Nanobody design against a Campylobacterales thioredoxin-like protein

The target was a thioredoxin-like fold domain-containing protein from Campylobacterales.

Target sequence: MKTILLVSFLFGSILMIKEQSLLKTETMTYEKALAISKQNNKPIMLKLTANNCKFCLKMENEVLSDIGVKSLLDENFITVSFNVDKEALPLNLEKSITPTFVFVDKNEKITSKLPGSWSKKDFIELLNNRI

Starting nanobody sequence: QVQLVESGGGLVQAGGSLRLSCAASGYLDEALFAGWYRQAPGKERELVAGIETDIGFPYYADSVKGRFTISRDNAKNTVYLQMNSLKPEDTAVYYCAAIGDDWDGWPYWGQGTQVTVSS

Co-folded model of the target and the binder:
């Protein structure tokens, strides 16, 4: 009787620790962005990247590093980056091509998924379309 | 390998309409984004209209908003641009572009179709 109770207690504790650990990994950066999004009334842009992503680097170097683009993003969005090869994605998002830009409102509704690498001119227009 | 083929261009009088089509010569079952660019002589290529597949959030350039409509027919693996109330300044070569799920995040381009709007 005592041995059976001890085993059941330890098994239940192990399951709760696993579930809690997985939840912390998935929500830590996204959860903070959501809190800021609600506080500042700004949508979230999730930037999805991958290991060895040629077009992610192209996008960073040619578009996202531009001062004007940085200002547009900082003024209008809460930007959060995820590496799809290293991290669990929020909102049950599935892996797809990278880069991908996912737009989420303060109520956690996905409002747009913008795949691919873009020219600076086009990305600015697409961002303005989502403001 | 996917190739995009535009059709439906031509000569039309101002105020008229044209419907452009973009068909994939391979399969485009998982196109994530499809769009139309145009380039007039002496001008840079510009994004005119675009649509993402999952959510379907549309983009239209200000110059065509309310006159042009982008749509998809998944059964035909085809993307359309309905162009109404055409103006001479809409004269350009129109290019289809798409990004596929199995592609490296770089768009594939069609060869273009000429649209000429006479006054």
């Amino acid at each position: 009787m005592k041995t059976i109770l001890l085993v059941s207690f330890l098994f239940g504790s192990i399951l709760m620790i696993k579930e809690q650990s997985l939840l912390k990994t998935e929500t830590m950066t996204y959860e903070k962005a959501l809190a800021i999004s609600k506080q500042n009334n700004k949508p979230i842009m999730l930037k999805l990247t991958a290991n060895n992503c040629k077009f992610c680097l192209k996008m960073e170097n040619e578009v996202l590093s531009d001062i004007g683009v940085k200002s547009l993003l900082d003024e209008n969005f809460i930007t959060v980056s995820f590496n799809v090869d290293k991290e669990a994605l929020p909102l049950n998002l599935e892996k797809s091509i990278t880069p991908t830009f996912v737009f989420v409102d303060k109520n956690e509704k996905i409002t747009s998924k913008l795949p691919g690498s873009w020219s600076k001119k086009d990305f600015i227009e697409l961002l303005n379309n989502r403001i | 390998q996917v190739q995009l083929v535009e059709s439906g261009g031509g000569l039309v009088q101002a105020g008229g309409s044209l419907r452009l089509s973009c068909a994939a010569s391979g399969y485009l079952d998982e196109a994530l984004f499809a769009g139309w660019y145009r380039q007039a002589p002496g001008k840079e290529r510009e994004l005119v209209a675009g649509i993402e597949t999952d959510i379907g959030f549309p983009y239209y350039a200000d110059s065509v908003k309310g006159r042009f409509t982008i749509s998809r027919d998944n059964a035909k693996n085809t993307v359309y641009l309905q162009m109404n109330s055409l103006k001479p300044e809409d004269t350009a070569v129109y290019y289809c572009a798409a990004i596929g799920d199995d592609w490296d995040g770089w768009p594939y381009w069609g060869q273009g179709t000429q649209v000429t709007v006479s006054s």

All structures and binding effects described here were predicted by a model, and none should be taken as a laboratory result.

The first candidate combined Gly100Ser and Asp101Glu in the binder's CDR3 (numbered sequentially along the chain), and it ranked higher than the starting sequence. Position 100 only grazed target Ile97 before and after. Asp101 had brushed target Ser96 and Ile97, whereas Glu101 hydrogen-bonded to Ser96. Glutamate's extra methylene may have supplied the reach, although neither change was tested alone. Both were carried forward as the parent sequence.

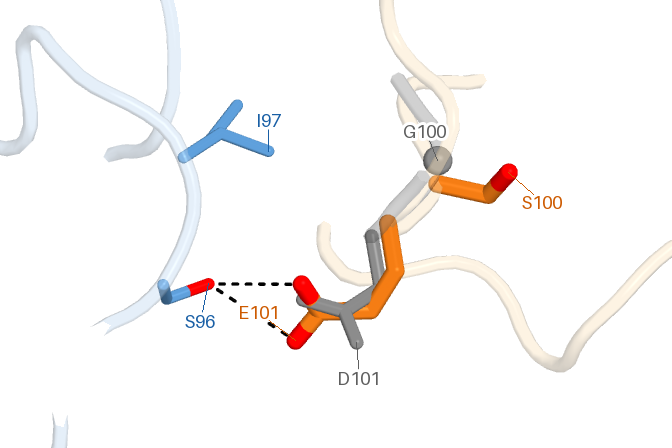
Gly100Ser and Asp101Glu near target Ser96 and Ile97, with old side chains in gray, new ones in orange and target residues in blue. These views use one predicted model apiece and draw its polar contacts as dashes; the description keeps to bonds found in a majority of the models.

With Phe57Ile in CDR2, predicted binding was essentially unchanged. Phenylalanine had rested against target Arg130, while isoleucine only skimmed Thr111, Asn129 and Arg130. Binder Asp54 lost its salt bridge to target Lys113, and binder Gly56 gained a backbone hydrogen bond to target Thr111. Either these shifts offset each other or the ring contributed little. The parent sequence was kept.

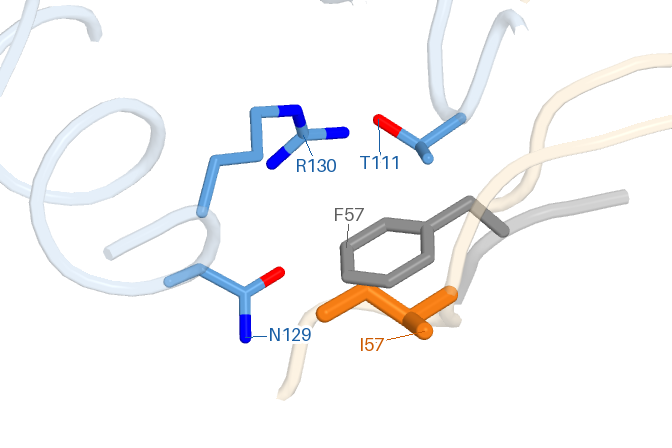
Phe57Ile beside target Thr111, Asn129 and Arg130.

Phe33Tyr in CDR1, together with Ile99Tyr in CDR3, underperformed in silico. Tyr33 preserved phenylalanine's packing on target Leu114, Pro115 and Trp118. Tyr99 kept isoleucine's contacts with target Pro115 and Trp118, extended to Ile97 and Gly116, and hydrogen-bonded to the Ser117 backbone. The added contacts did not explain the decline, though placing hydroxyl groups against a nonpolar patch may have been costly.

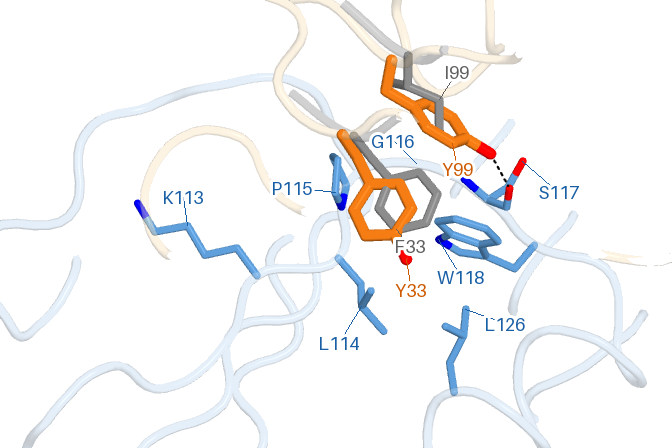
Phe33Tyr and Ile99Tyr with target Leu114, Pro115, Ser117 and Trp118.

Phe33Ile was predicted to destabilize the complex greatly. The smaller CDR1 side chain still met target Pro115 and Trp118 but no longer Leu114, and binder Ile99 lost contact with Pro115. A new salt bridge from binder Glu46 to target Lys121 did not compensate. The patch seemed to need a broad aromatic face, which suits packing against proline and tryptophan rings.

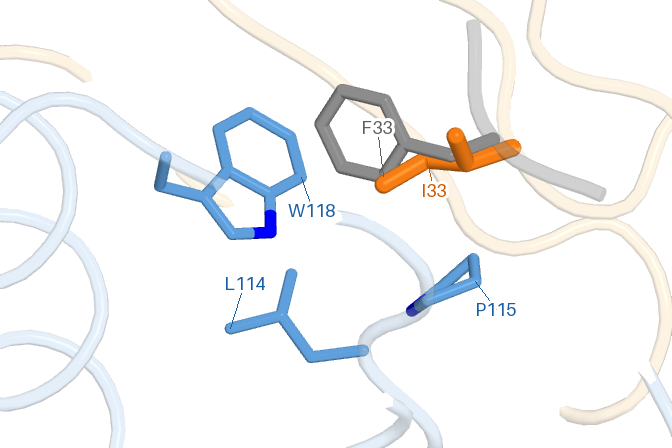
Phe33Ile facing target Leu114, Pro115 and Trp118.

A candidate carrying Pro58Ser in CDR2 and Ile99Lys in CDR3 ranked lower than the parent sequence. The backbone hydrogen bond from position 58 to target Asn129 disappeared, as did binder Phe33's contact with target Leu114. Lys99 still lay against target Pro115 and Trp118 and added hydrogen bonds to the Pro115 and Ser117 backbone. A looser loop or a partly buried charge could each have been responsible.

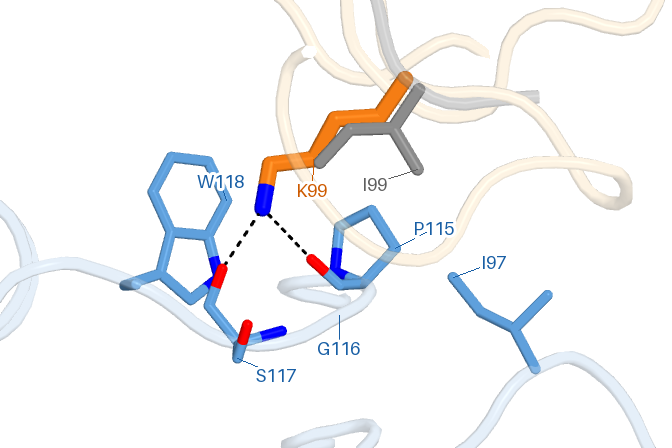
Ile99Lys among target Pro115, Ser117 and Trp118.

Predicted binding was reduced by Leu32Val in CDR1. Valine touched target Ile97 and Pro115 just as leucine had, but binder Ile99 lost its packing on Pro115. Being one carbon smaller, valine probably filled this hydrophobic cluster less snugly.

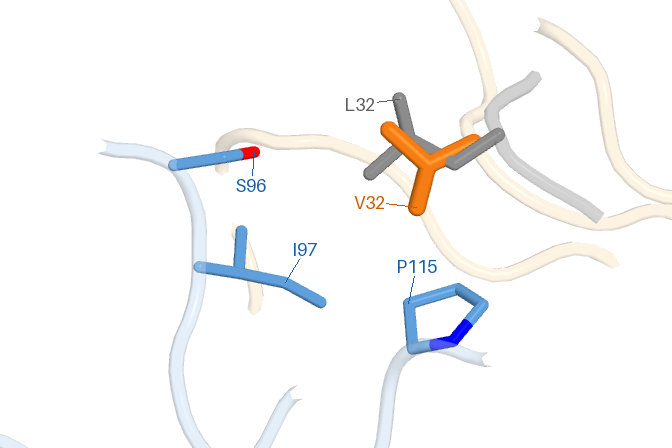
Leu32Val next to target Ile97 and Pro115.

Pairing Phe57Glu in CDR2 with Gly105Ile in CDR3 gave a candidate that ranked far worse. Phe57 had leaned on target Arg130 and Gly105 had grazed target Phe55, but neither replacement held a stable contact, despite glutamate's potential to pair with arginine. Binder Asp54 also lost its salt bridge to target Lys113, and binder Pro58 its hydrogen bond to target Asn129. The new charge may have unsettled CDR2, or CDR3 may have needed glycine's flexibility.

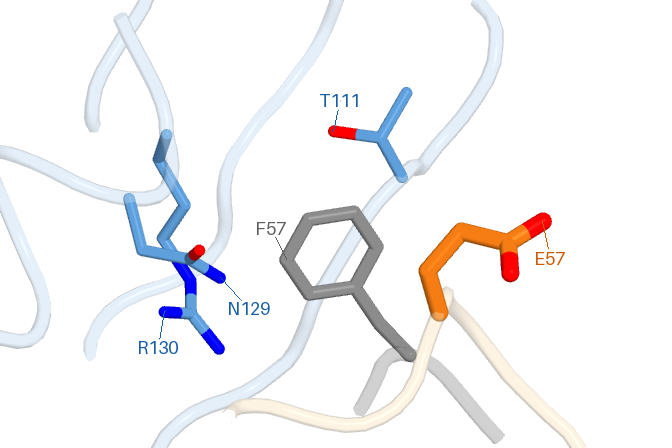
Phe57Glu near target Thr111, Asn129 and Arg130.

Asp104Gly in CDR3 underperformed severely in silico. Both aspartate and glycine made only glancing contact with target Phe55, so the interface offered no explanation. Aspartate may instead have helped to hold the loop in shape.

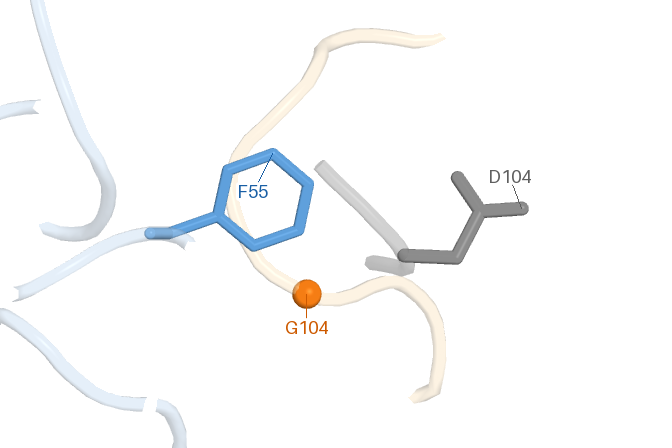
Asp104Gly near target Phe55.

Phe57Tyr in CDR2 ranked level with the parent sequence and was not adopted. Tyrosine retained the packing on target Arg130, added Ser112 and Asn129, and hydrogen-bonded to the Asn129 backbone. Such a bond can merely replace one made to water, which may be why it brought no benefit.

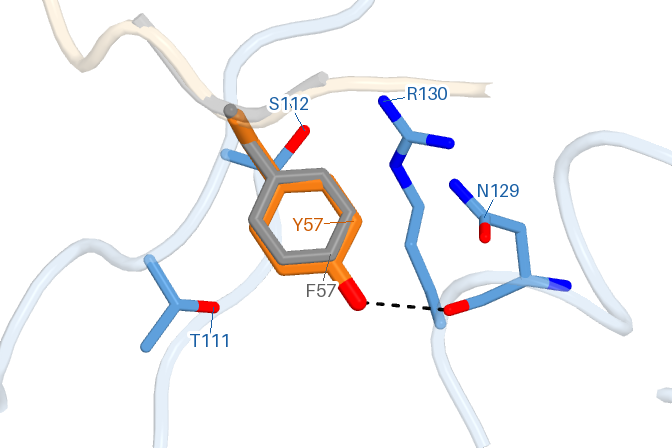
Phe57Tyr with target Ser112, Asn129 and Arg130.

When Glu52Met accompanied Phe57Tyr in CDR2, predicted binding was sharply reduced. The model could not place the binder with confidence, so no new contacts could be assigned. Glu52 had packed against target Ser112 and Lys113, hydrogen-bonded to Ser112 and the Lys113 backbone, and formed a salt bridge with Arg130. Since Phe57Tyr alone was neutral, the likely cause was methionine's inability to sustain this polar network.

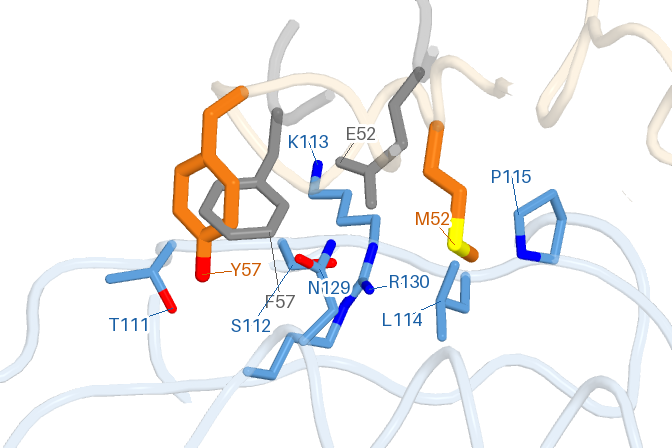
Glu52Met and Phe57Tyr laid onto the parent sequence's pose, near target Ser112, Lys113 and Arg130.

Glu52Gln in CDR2 ranked far lower. The binder adopted a different pose, in which Gln52 lay against target Phe55 and hydrogen-bonded to the Thr98 backbone, away from Ser112, Lys113 and Arg130. Glutamine has nearly the shape of glutamate but no charge, suggesting that the carboxylate itself anchored the original pose.

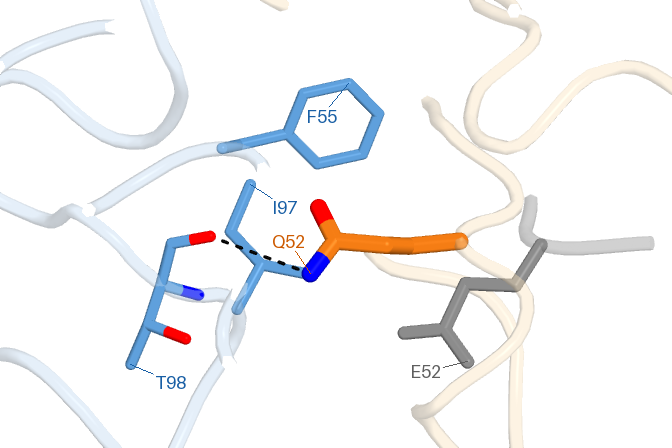
Glu52Gln near target Phe55, Ile97 and Thr98, with the old binder laid onto the new pose.

Tyr59Arg in CDR2 and Gly105Asp in CDR3 were together predicted to destabilize the complex severely. No reliable binding arrangement emerged. Tyr59 had hydrogen-bonded to target Glu125 and packed along Glu125, Leu126 and Asn129, while Gly105 had just brushed target Phe55. Arginine might have been a poor substitute for the ring on this helix, but the loss of glycine was an equally open explanation.

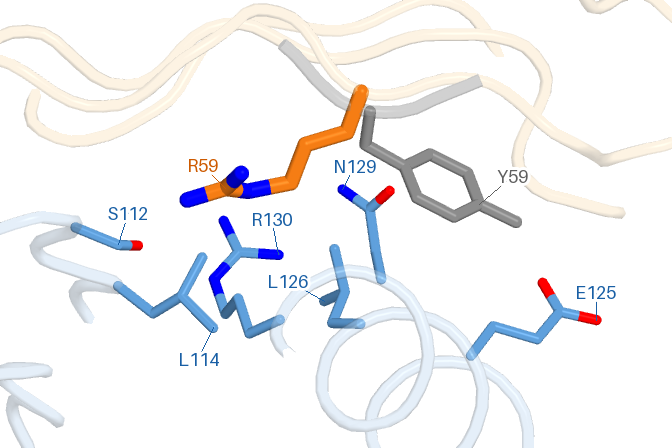
Tyr59Arg laid onto the parent sequence's pose, beside target Glu125, Leu126 and Asn129.

The Ile99Pro candidate, changed in CDR3, ranked much worse. Isoleucine had covered target Pro115 and Trp118, and with proline the binder's placement became uncertain. Proline is shorter, restricts the backbone and lacks an amide hydrogen, so it may have both removed packing and distorted the base of the loop.

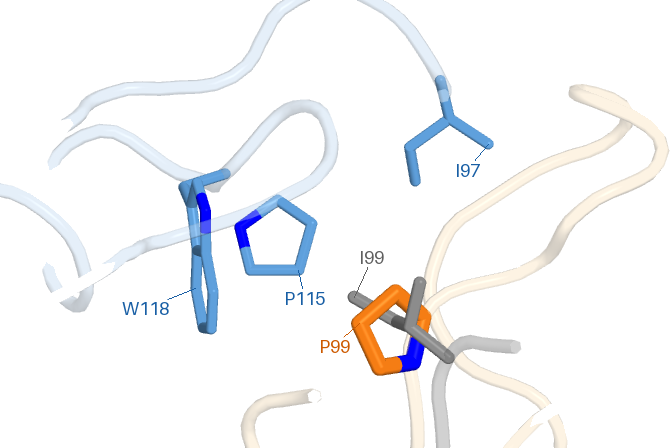
Ile99Pro with target Ile97, Pro115 and Trp118.

Leu32Phe in CDR1 plus Phe57Tyr in CDR2 greatly underperformed the parent sequence in silico. No dependable pose was found. The tyrosine had been tolerated alone, which pointed to position 32, where leucine had fitted against target Ile97 and Pro115. With valine also unfavorable, this site appeared to need leucine's particular size and shape.

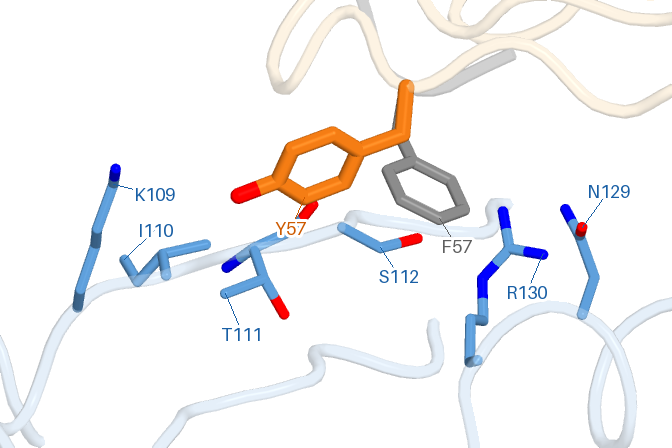
Phe57Tyr laid onto the parent sequence's pose, near target Ser112, Asn129 and Arg130.

Phe33Trp in CDR1 was predicted to stabilize the complex, and it joined the parent sequence. Tryptophan packed on target Pro115 and Trp118 but gave up phenylalanine's contact with Leu114. Isoleucine had lost that same contact with the opposite outcome, so Leu114 was unlikely to be decisive. More plausibly, the broad indole covered the proline and tryptophan rings better.

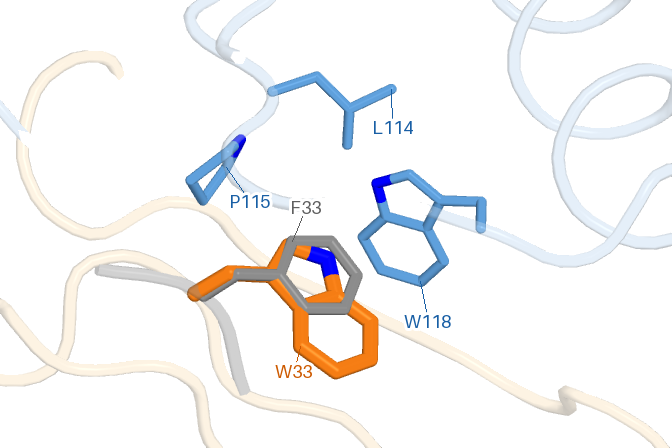
Phe33Trp against target Leu114, Pro115 and Trp118.

Phe57Trp and Pro58Tyr, both in CDR2, left predicted binding about the same and were not retained. In the updated parent sequence, Phe57 lay against target Ser112, Asn129 and Arg130. Trp57 added Thr111 and a hydrogen bond to Asn129, while Tyr58 lost proline's backbone hydrogen bond to that residue. The gain and loss may have cancelled.

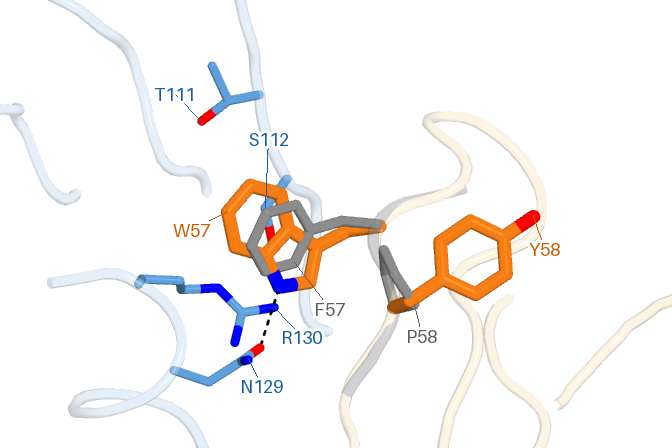
Phe57Trp and Pro58Tyr beside target Thr111, Ser112, Asn129 and Arg130.

Phe57Met in CDR2 with Ile99Leu in CDR3 ranked lower. Met57 only skimmed target Asn129, and Leu99 kept target Pro115 but lost Trp118. The binder's Asp54 salt bridge and Pro58 hydrogen bond also disappeared. Because position 57 had tolerated losing its ring before, the missing Trp118 contact was a reasonable suspect, though the changes were not separated.

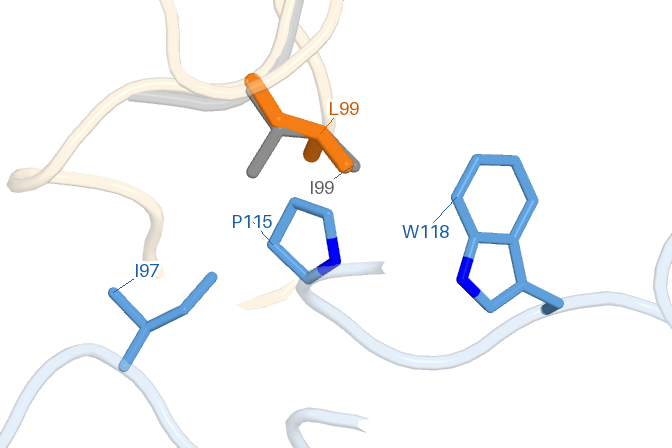
Ile99Leu with target Ile97, Pro115 and Trp118.

The best design carried Phe33Trp, Gly100Ser and Asp101Glu. It ranked better than the starting nanobody, and its interface was predicted with confidence.

Final nanobody sequence: QVQLVESGGGLVQAGGSLRLSCAASGYLDEALWAGWYRQAPGKERELVAGIETDIGFPYYADSVKGRFTISRDNAKNTVYLQMNSLKPEDTAVYYCAAISEDWDGWPYWGQGTQVTVSS

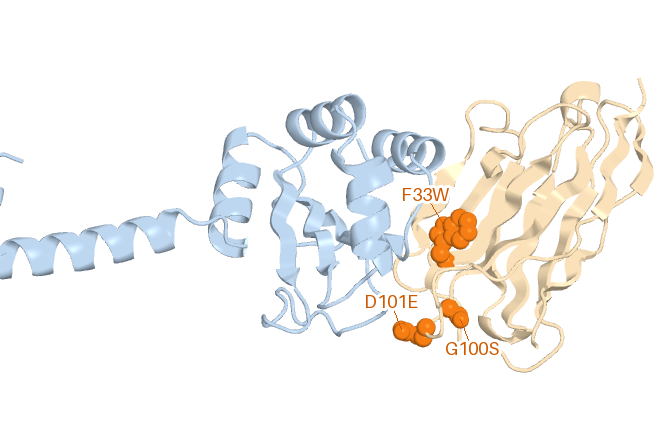
The final complex, with the target in pale blue, the binder in pale orange and side chains that differ from the start as orange spheres.

The predictions favored close nonpolar packing over target Ile97, Pro115 and Trp118, provided by leucine at binder position 32, tryptophan at 33 and isoleucine at 99. Every candidate that replaced Leu32 or Ile99 ranked lower, though most carried a second change. They also strongly favored a carboxylate at binder position 52, facing target Ser112, Lys113 and Arg130. The preferred design kept binder Tyr59 along the target helix at Glu125 and Leu126, and its CDR3 carried Ser100 with a Glu101 long enough to reach target Ser96.

Binder position 57 accepted isoleucine, phenylalanine or tyrosine about equally, and extra contacts there earned no predicted advantage. The predictions argued against neutralizing Glu52, shrinking the aromatic at 33, resizing Leu32, putting proline at 99 or replacing Asp104 with glycine. Less certainly, since it was only changed in pairs, they also favored leaving binder Gly105 in place.